Reshaping a nanobody against a Bradyrhizobium esterase domain

A phenylalanine on a β-strand marks this binding site, offering a partner both its ring and its backbone. It lies between helices of the target, an SGNH hydrolase-type esterase domain-containing protein from Bradyrhizobium. The structures and binding effects that follow, however plausible, are computed rather than measured.

Target sequence: MIRKLVRKLTSIGWRGHLHLDIRRQMIGFHLDQAGDQSILLCGDSRVEAAFLPSSIAGLPVVNAGIGGATISLVGDELAGIIGARRVRLLVVSAGVNDAKMKNRATSSASDFRTNLQATVEKLARSAERILLTTIPPVENGKPLGPRFYDGALICEFNGEIASCAEESGVDFLDLAAPMSNENRELIAGMSTDGVHLSRIGYETWRPVLVAAIERLLDK

Starting nanobody: QVQLVESGGGSVQAGGSLRLSCAASGVTGDIAYMGWFRQAPGKQREFVAAIVWGSGKTYYADSVKGRFTITRDNAKNTMYLQMDSLKPEDTAVYYCNALPFESRSWFRGYWGQGTQVTVSS

In silico complex, binder last:
Amino acid sequence: MIRKLVRKLTSIGWRGHLHLDIRRQMIGFHLDQAGDQSILLCGDSRVEAAFLPSSIAGLPVVNAGIGGATISLVGDELAGIIGARRVRLLVVSAGVNDAKMKNRATSSASDFRTNLQATVEKLARSAERILLTTIPPVENGKPLGPRFYDGALICEFNGEIASCAEESGVDFLDLAAPMSNENRELIAGMSTDGVHLSRIGYETWRPVLVAAIERLLDK
Amino acid sequence: QVQLVESGGGSVQAGGSLRLSCAASGVTGDIAYMGWFRQAPGKQREFVAAIVWGSGKTYYADSVKGRFTITRDNAKNTMYLQMDSLKPEDTAVYYCNALPFESRSWFRGYWGQGTQVTVSS
Repeated sequence: MIRKLVRKLTSIGWRGHLHLDIRRQMIGFHLDQAGDQSILLCGDSRVEAAFLPSSIAGLPVVNAGIGGATISLVGDELAGIIGARRVRLLVVSAGVNDAKMKNRATSSASDFRTNLQATVEKLARSAERILLTTIPPVENGKPLGPRFYDGALICEFNGEIASCAEESGVDFLDLAAPMSNENRELIAGMSTDGVHLSRIGYETWRPVLVAAIERLLDK
Repeated sequence: QVQLVESGGGSVQAGGSLRLSCAASGVTGDIAYMGWFRQAPGKQREFVAAIVWGSGKTYYADSVKGRFTITRDNAKNTMYLQMDSLKPEDTAVYYCNALPFESRSWFRGYWGQGTQVTVSS
């Protein structure tokens, strides 16, 4: 009994805290190296796991993804990590974890909108510009697809992201559109397990993000 | 309304060449990105090539590198795909995707209706 409890605490909670501590330190180290004028991509595991170019539009790129992050966790953590710095562009790409089926009873589009608005407000002084992306959906027929993430809710969240960007005067990228089929599901083969992007998924994800960032920073 | 029209599809023998075009109309701002995707019968839609409009930076799927070349004509809002050394596995409907820059720094994605490419052995 005690061994089961210790194993549960060490395998779930302790590993989650360690991962977050490591990400905080690594993002901080990268921001120090990138200097005053960097591009910061933040969000969840889809950002953390991405190969990113080292620079876009001549500015250094920092991967600030945190696996498992909700939109609120992005705001809570990144404001502190960025600290007194002010980055050139902050890209916020999160929300799939806010749509987990286990949390359905405590999640709604209005709750997500409230949390998104709060996150944008927390990060407003941390960047010259903020770019919000829509949430690429999950892939049907995969283990971590619609059974674990509410696809209809993700679509509703994407409407809230567009509306929030408009009301807050921040930039907006419909990243989900080029990654979605006619049923608003992730295009088949673009994930490994339903939620984490495959190499093919990143072959679409990366050029779309790079193009948007280059256009926003066009000298 | 933004519309994307693909053209240049057709049938060729293996080893042959085709040139696809995708013209964007109804665009109120600049284009930021255009890309080619393809879908063979019974298979998943897959990325083929893309071009970042401003810089001209290009991206290619591994399966087409060295055989396909993506280019753009800024004045015509038109993207091209030169397909050389075609193989039967290149047989697919080819779709154009575009990311126009909307008036408030908004990027909304659009898809064309597709053009058929058939490569015979």

Numbering is sequential along each chain and follows no antibody scheme. Each round alters the template, the best design so far.

Round 1 puts asparagine in place of Ala32, a CDR1 residue resting on target Ala211. With this substitution, the target is predicted to find the binder an essentially unchanged partner, so alanine stays. Asn32 adds a hydrogen bond to the backbone of target Val208, which perhaps only repays the cost of stripping water from the amide.

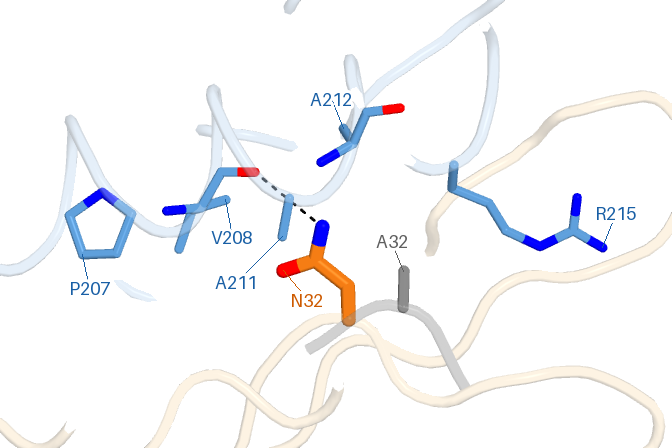
Asparagine in place of Ala32 near target Val208 and Ala211, with the old side chain gray, the new one orange and target residues blue. Each close-up shows one of several predicted models, with close polar atoms joined by dashes; the text counts only contacts that most of the models share.

Round 2 tries tyrosine in place of Arg104, which grazes target Glu166, Gly169 and Asp171 from CDR3. The substitution hardly moves predicted binding and is dropped. Tyrosine finds no lasting contact, and arginine probably had little to lose.

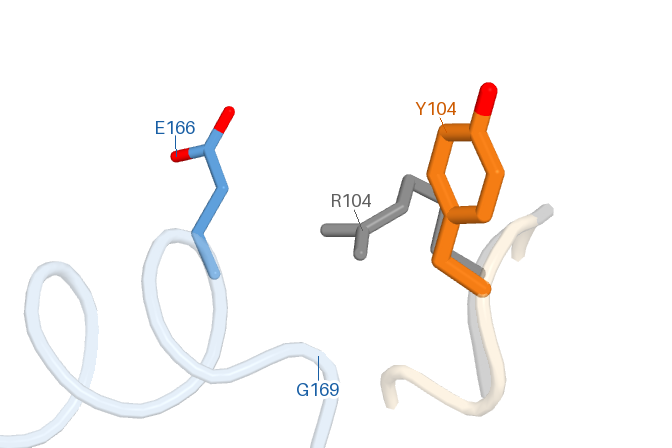
Tyrosine in place of Arg104, near target Glu166 and Gly169.

Round 3 puts asparagine in place of Phe107. This CDR3 residue pairs its backbone with target Phe172 and Asp174 and sets its ring against Leu173, Ala212, Arg215 and Leu216. Predicted affinity stands below the template's, so phenylalanine stays. No reliable pose emerges, but a small polar amide plausibly suits this largely hydrophobic pocket poorly.

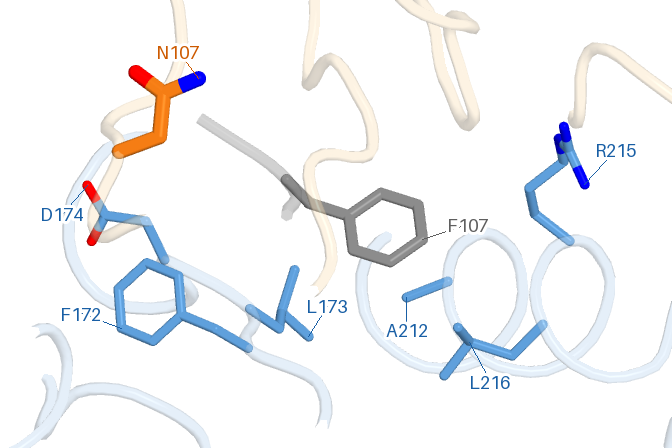
Asparagine in place of Phe107, overlaid on the template's pose beside target Leu173, Ala212 and Leu216.

Round 4 combines serine in place of Asp30 with lysine in place of Tyr59. Asp30 in CDR1 forms a salt bridge with target Arg215, while Tyr59 in CDR2 leans on target Pro207. Computed binding worsens, and neither is kept. The pose is uncertain, and losing either the charge pair or the ring contact could be responsible.

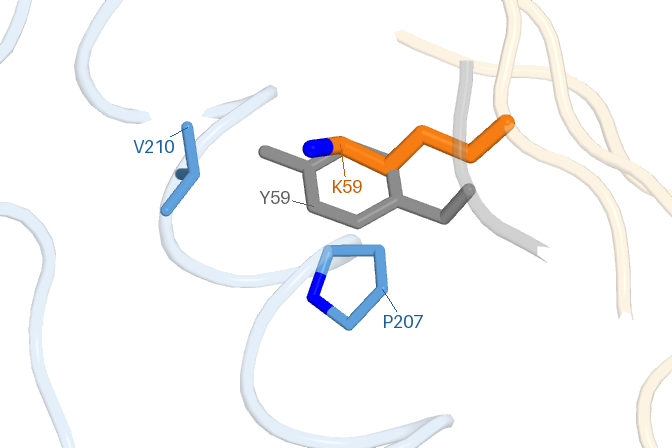
Lysine in place of Tyr59, near target Pro207 and Val210.

Round 5 pairs asparagine in place of Tyr33 with arginine in place of Tyr59. Both tyrosines touch target Pro207, and Tyr33 in CDR1 also covers target Val208 and Ala211. Binding is expected to fall sharply, so the template stands. The variant cannot be placed with confidence. This nonpolar helix face probably favors aromatic cover, though the substitutions cannot be judged separately.

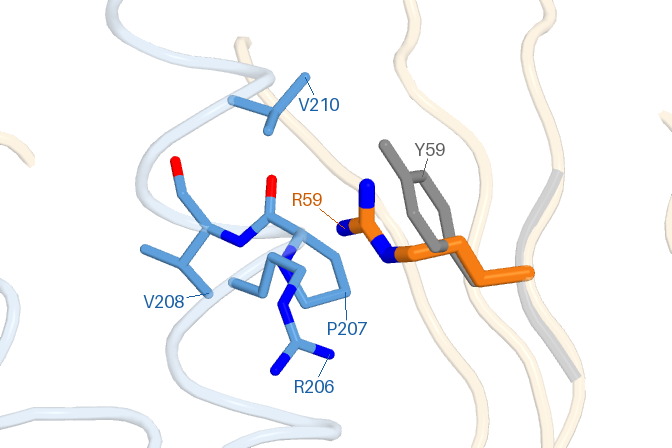
Arginine in place of Tyr59, overlaid on the template's pose near target Arg206, Pro207 and Val210.

Round 6 puts isoleucine in place of Ser105, a CDR3 residue that hydrogen-bonds to target Asp171 and pairs backbones with target Phe172. Should it be adopted, the target is predicted to be held about equally tightly, so serine remains. Isoleucine only brushes those residues, suggesting that serine's bonds are dispensable or their loss is offset.

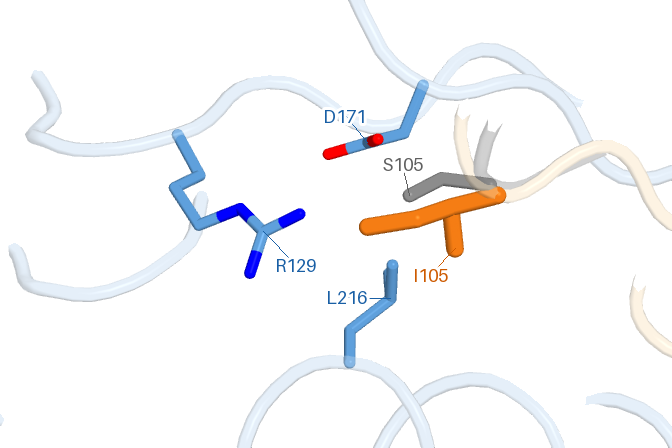
Isoleucine in place of Ser105, near target Arg129, Asp171 and Leu216.

Round 7 tries arginine in place of the same Ser105, beside target Asp171 and Phe172. The target is predicted to find this binder a tighter partner, and it becomes the template. Only the backbone bond to target Phe172 is evident at this stage, which does not explain the gain. Attraction to the acidic Asp171 is one possibility.

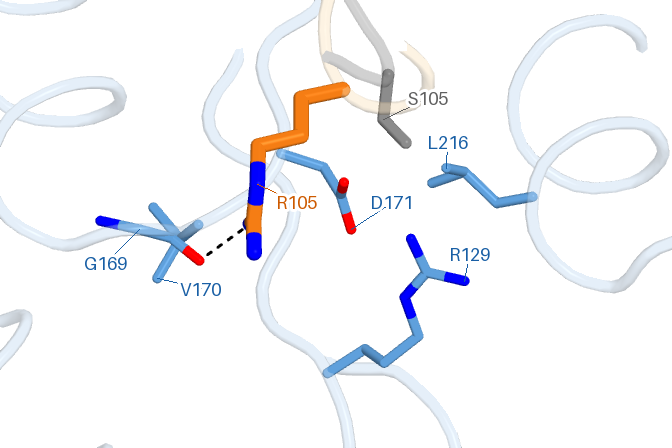
Arginine in place of Ser105, near target Arg129, Asp171 and Leu216.

Round 8 puts phenylalanine in place of Trp106, which lies against target Glu166 and Phe172. This CDR3 substitution leaves modelled binding about where it was and is set aside. The smaller ring keeps those contacts and reaches target Ala165, so tryptophan's full bulk seems unnecessary.

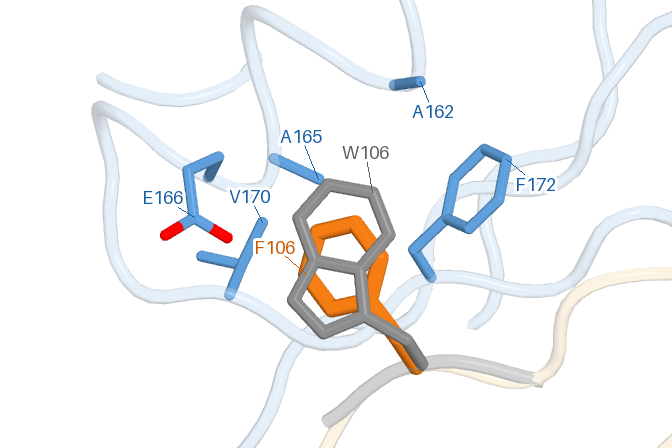
Phenylalanine in place of Trp106, near target Ala165, Glu166 and Phe172.

Round 9 combines aspartate in place of Glu102, which has no stable target contact, with methionine in place of Trp106, still against target Glu166 and Phe172. Predicted affinity stands above the template's, and both are carried forward. Asp102 remains unengaged, while Met106 meets target Ala162 and Phe172. A flexible chain may fit well between helix and strand, but neither substitution is tested alone.

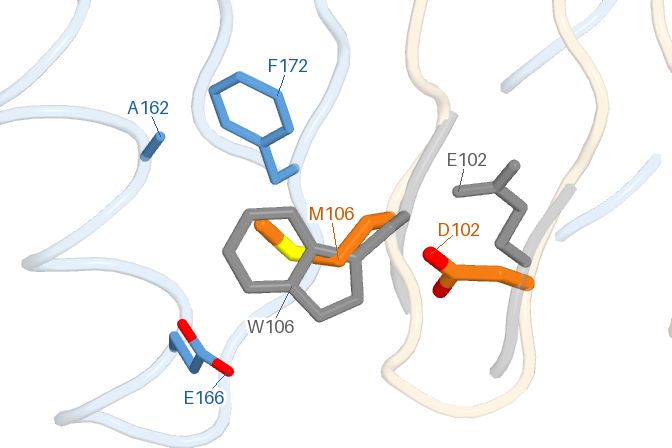
Methionine in place of Trp106 and aspartate in place of Glu102, with target Ala162, Glu166 and Phe172.

Round 10 puts threonine in place of Ser55, a CDR2 residue that now only skims target Glu214. Computed binding worsens, and serine stays. Threonine skims the same residue, so the contacts leave the loss unexplained.

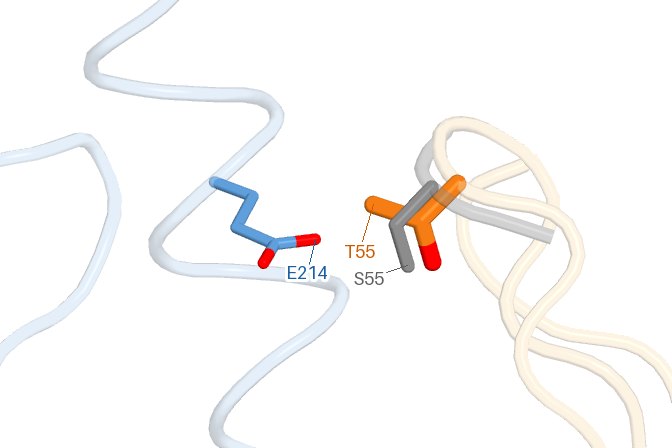
Threonine in place of Ser55, near target Glu214.

Round 11 tries methionine in place of Phe101, which presses on target Arg215 and Leu216 from CDR3. Binding is expected to rise, and Met101 joins the template. It scarcely reaches Leu216, but binder Leu99, Arg104 and Met106 gain contacts with target Leu173, Glu166 and Ala165, respectively. Removing the rigid ring may let the rest of the loop settle closer.

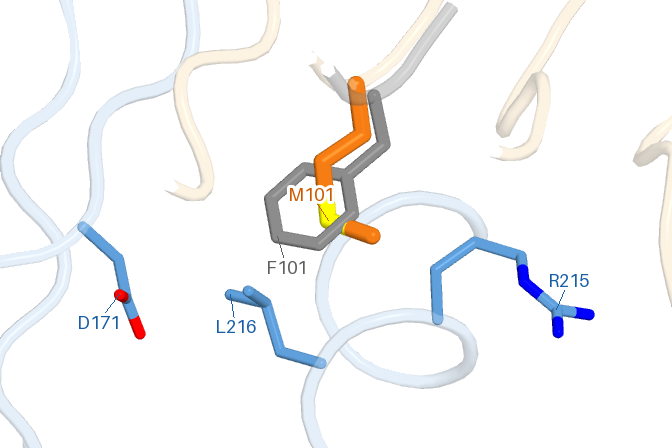
Methionine in place of Phe101, near target Asp171, Arg215 and Leu216.

Round 12 pairs isoleucine in place of Ser55, at the fringe of target Glu214, with lysine in place of Arg104, now salt-bridged to target Glu166. Should both be adopted, the predicted grip is about the same, so neither is kept. Isoleucine stays peripheral and lysine preserves the bridge, suggesting that either positive side chain can serve.

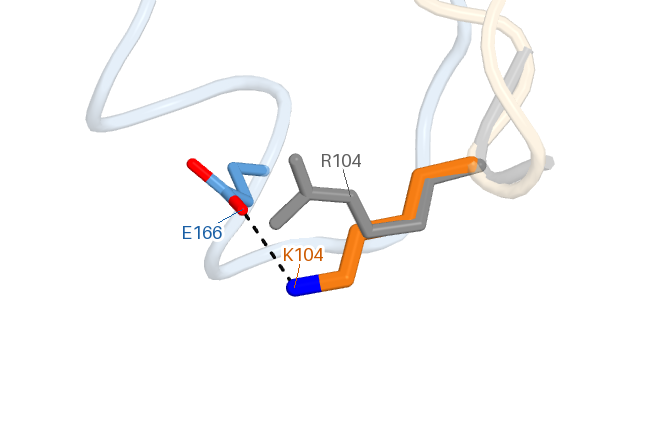
Lysine in place of Arg104, beside target Glu166.

Round 13 puts glutamine in place of Gly54, a CDR2 residue in faint contact with target Arg215. The target is predicted to find this much the same partner, and glycine remains. Glutamine touches and hydrogen-bonds to target Asp218, but water probably competes well for such a bond at the rim.

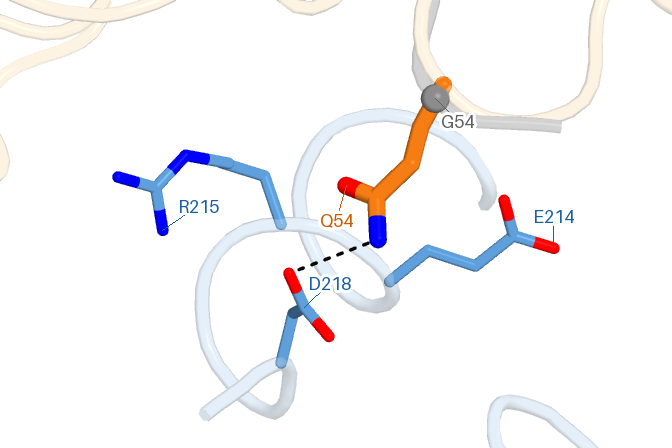
Glutamine in place of Gly54, near target Glu214, Arg215 and Asp218.

Round 14 tries glycine in place of Leu99, a CDR3 residue nestled among target Leu173, Asp174, Pro178 and Val208. The substitution severely impairs predicted binding and is discarded. No dependable pose results. Glycine likely leaves a cavity in the middle of the interface and may also loosen the loop.

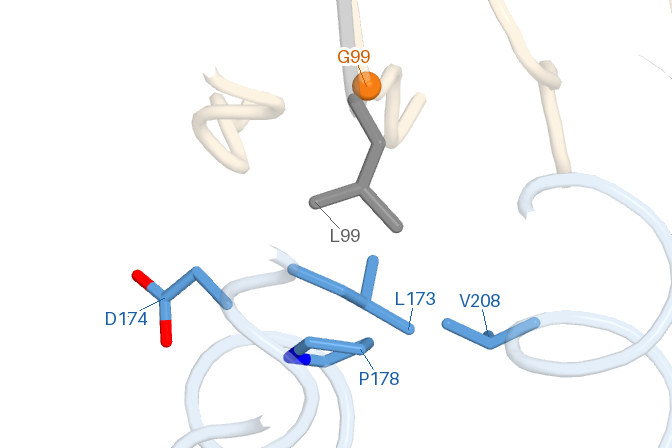
Glycine in place of Leu99, near target Leu173, Asp174, Pro178 and Val208.

Round 15 puts leucine in place of Phe107, which contacts target Phe172, Leu173, Ala212, Arg215 and Leu216. Predicted affinity stands above the template's, and leucine is adopted. It retains the backbone bonds to target Phe172 and Asp174 and the packing against Leu173, Ala212 and Leu216. Together with the asparagine result, this suggests a pocket that needs a hydrophobic occupant but fits leucine more comfortably than a ring.

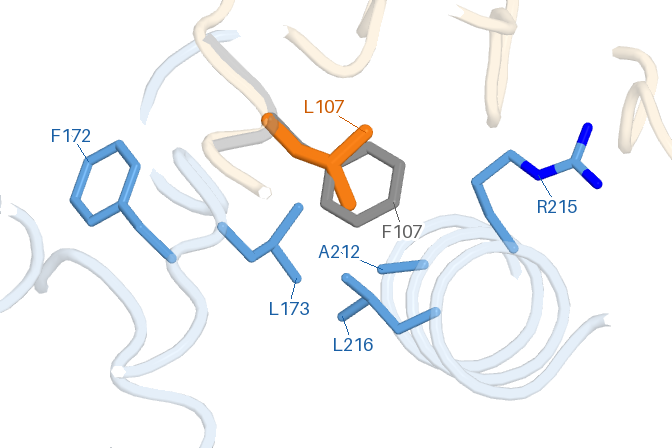
Leucine in place of Phe107, among target Leu173, Ala212, Arg215 and Leu216.

Round 16 combines leucine in place of Val52, which touches target Ala211 from CDR2, with threonine in place of Met106, which spans target Ala162, Ala165, Glu166 and Phe172. Computed binding holds roughly steady, and the template is unchanged. Leu52 extends to target Val210 and Glu214, whereas Thr106 keeps only Phe172. A gain and a loss may cancel, although other contacts also shift.

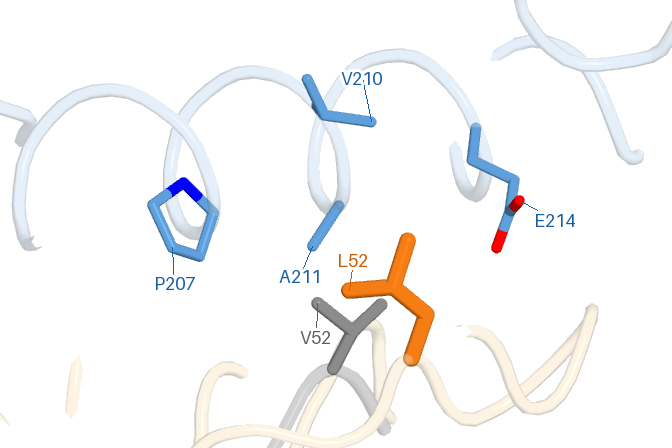
Leucine in place of Val52, near target Val210, Ala211 and Glu214.

Round 17 tries leucine in place of Met106 alone, in the same cleft between target Ala162, Ala165, Glu166 and Phe172. Binding is expected to fall steeply, so methionine stays. Leucine keeps only Phe172, and binder Arg105 loses its backbone bond to that residue and its packing against target Arg129 and Asp171. Threonine also gave up the helix contacts, albeit alongside another substitution, so the larger penalty may come from leucine's shape displacing the neighboring backbone.

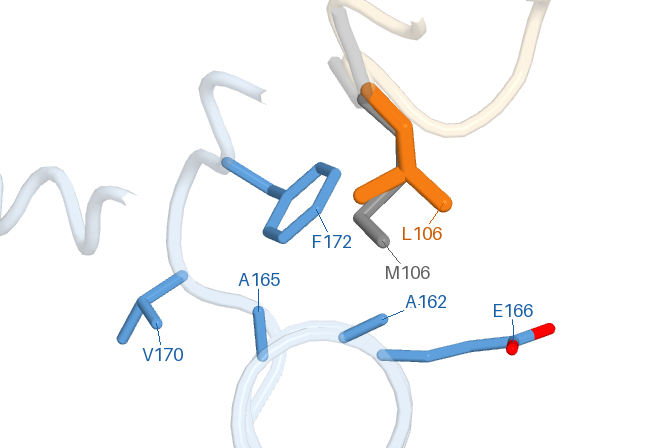
Leucine in place of Met106, near target Ala162, Ala165, Glu166 and Phe172.

The best design is therefore the template from round 15, carrying Met101, Asp102, Arg105, Met106 and Leu107, all in CDR3. It is predicted to bind far better than the starting nanobody, and its interface is modelled with confidence.

Final sequence: QVQLVESGGGSVQAGGSLRLSCAASGVTGDIAYMGWFRQAPGKQREFVAAIVWGSGKTYYADSVKGRFTITRDNAKNTMYLQMDSLKPEDTAVYYCNALPMDSRRMLRGYWGQGTQVTVSS

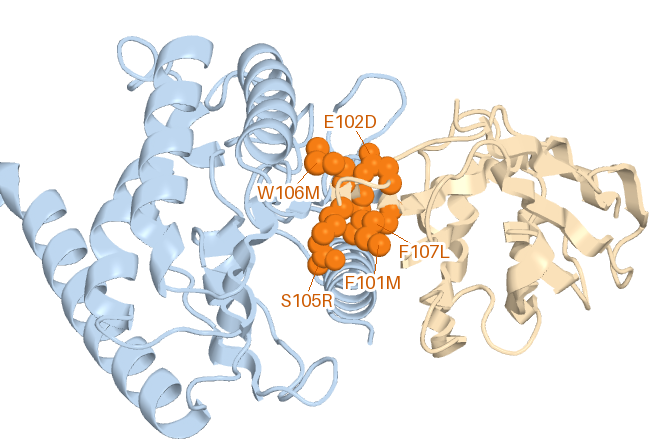
The final complex, with the target pale blue, the binder pale orange and side chains that differ from the start as orange spheres.

The predictions favor a binder whose CDR3 pairs its backbone with target Phe172 and Asp174 and anchors hydrophobic side chains around target Leu173. Leucine suits binder positions 99 and 107, and flexible methionine suits 101 and probably 106. Arginine is favored at 105, where it forms a salt bridge with target Asp171 in the final model, while binder Arg104 and Arg108 pair with target Glu166. Binder Asp30, Tyr33 and Tyr59 appear worth keeping against the target helix bearing Pro207 and Arg215, though they are changed only in pairs.

The substitutions to avoid are glycine at 99, asparagine at 107, leucine at 106 and threonine at 55. Extra hydrogen bonds from positions 32 and 54 bring no clear predicted benefit. What this target appears to reward most is a CDR3 whose side chains let the whole loop lie snugly along its strand.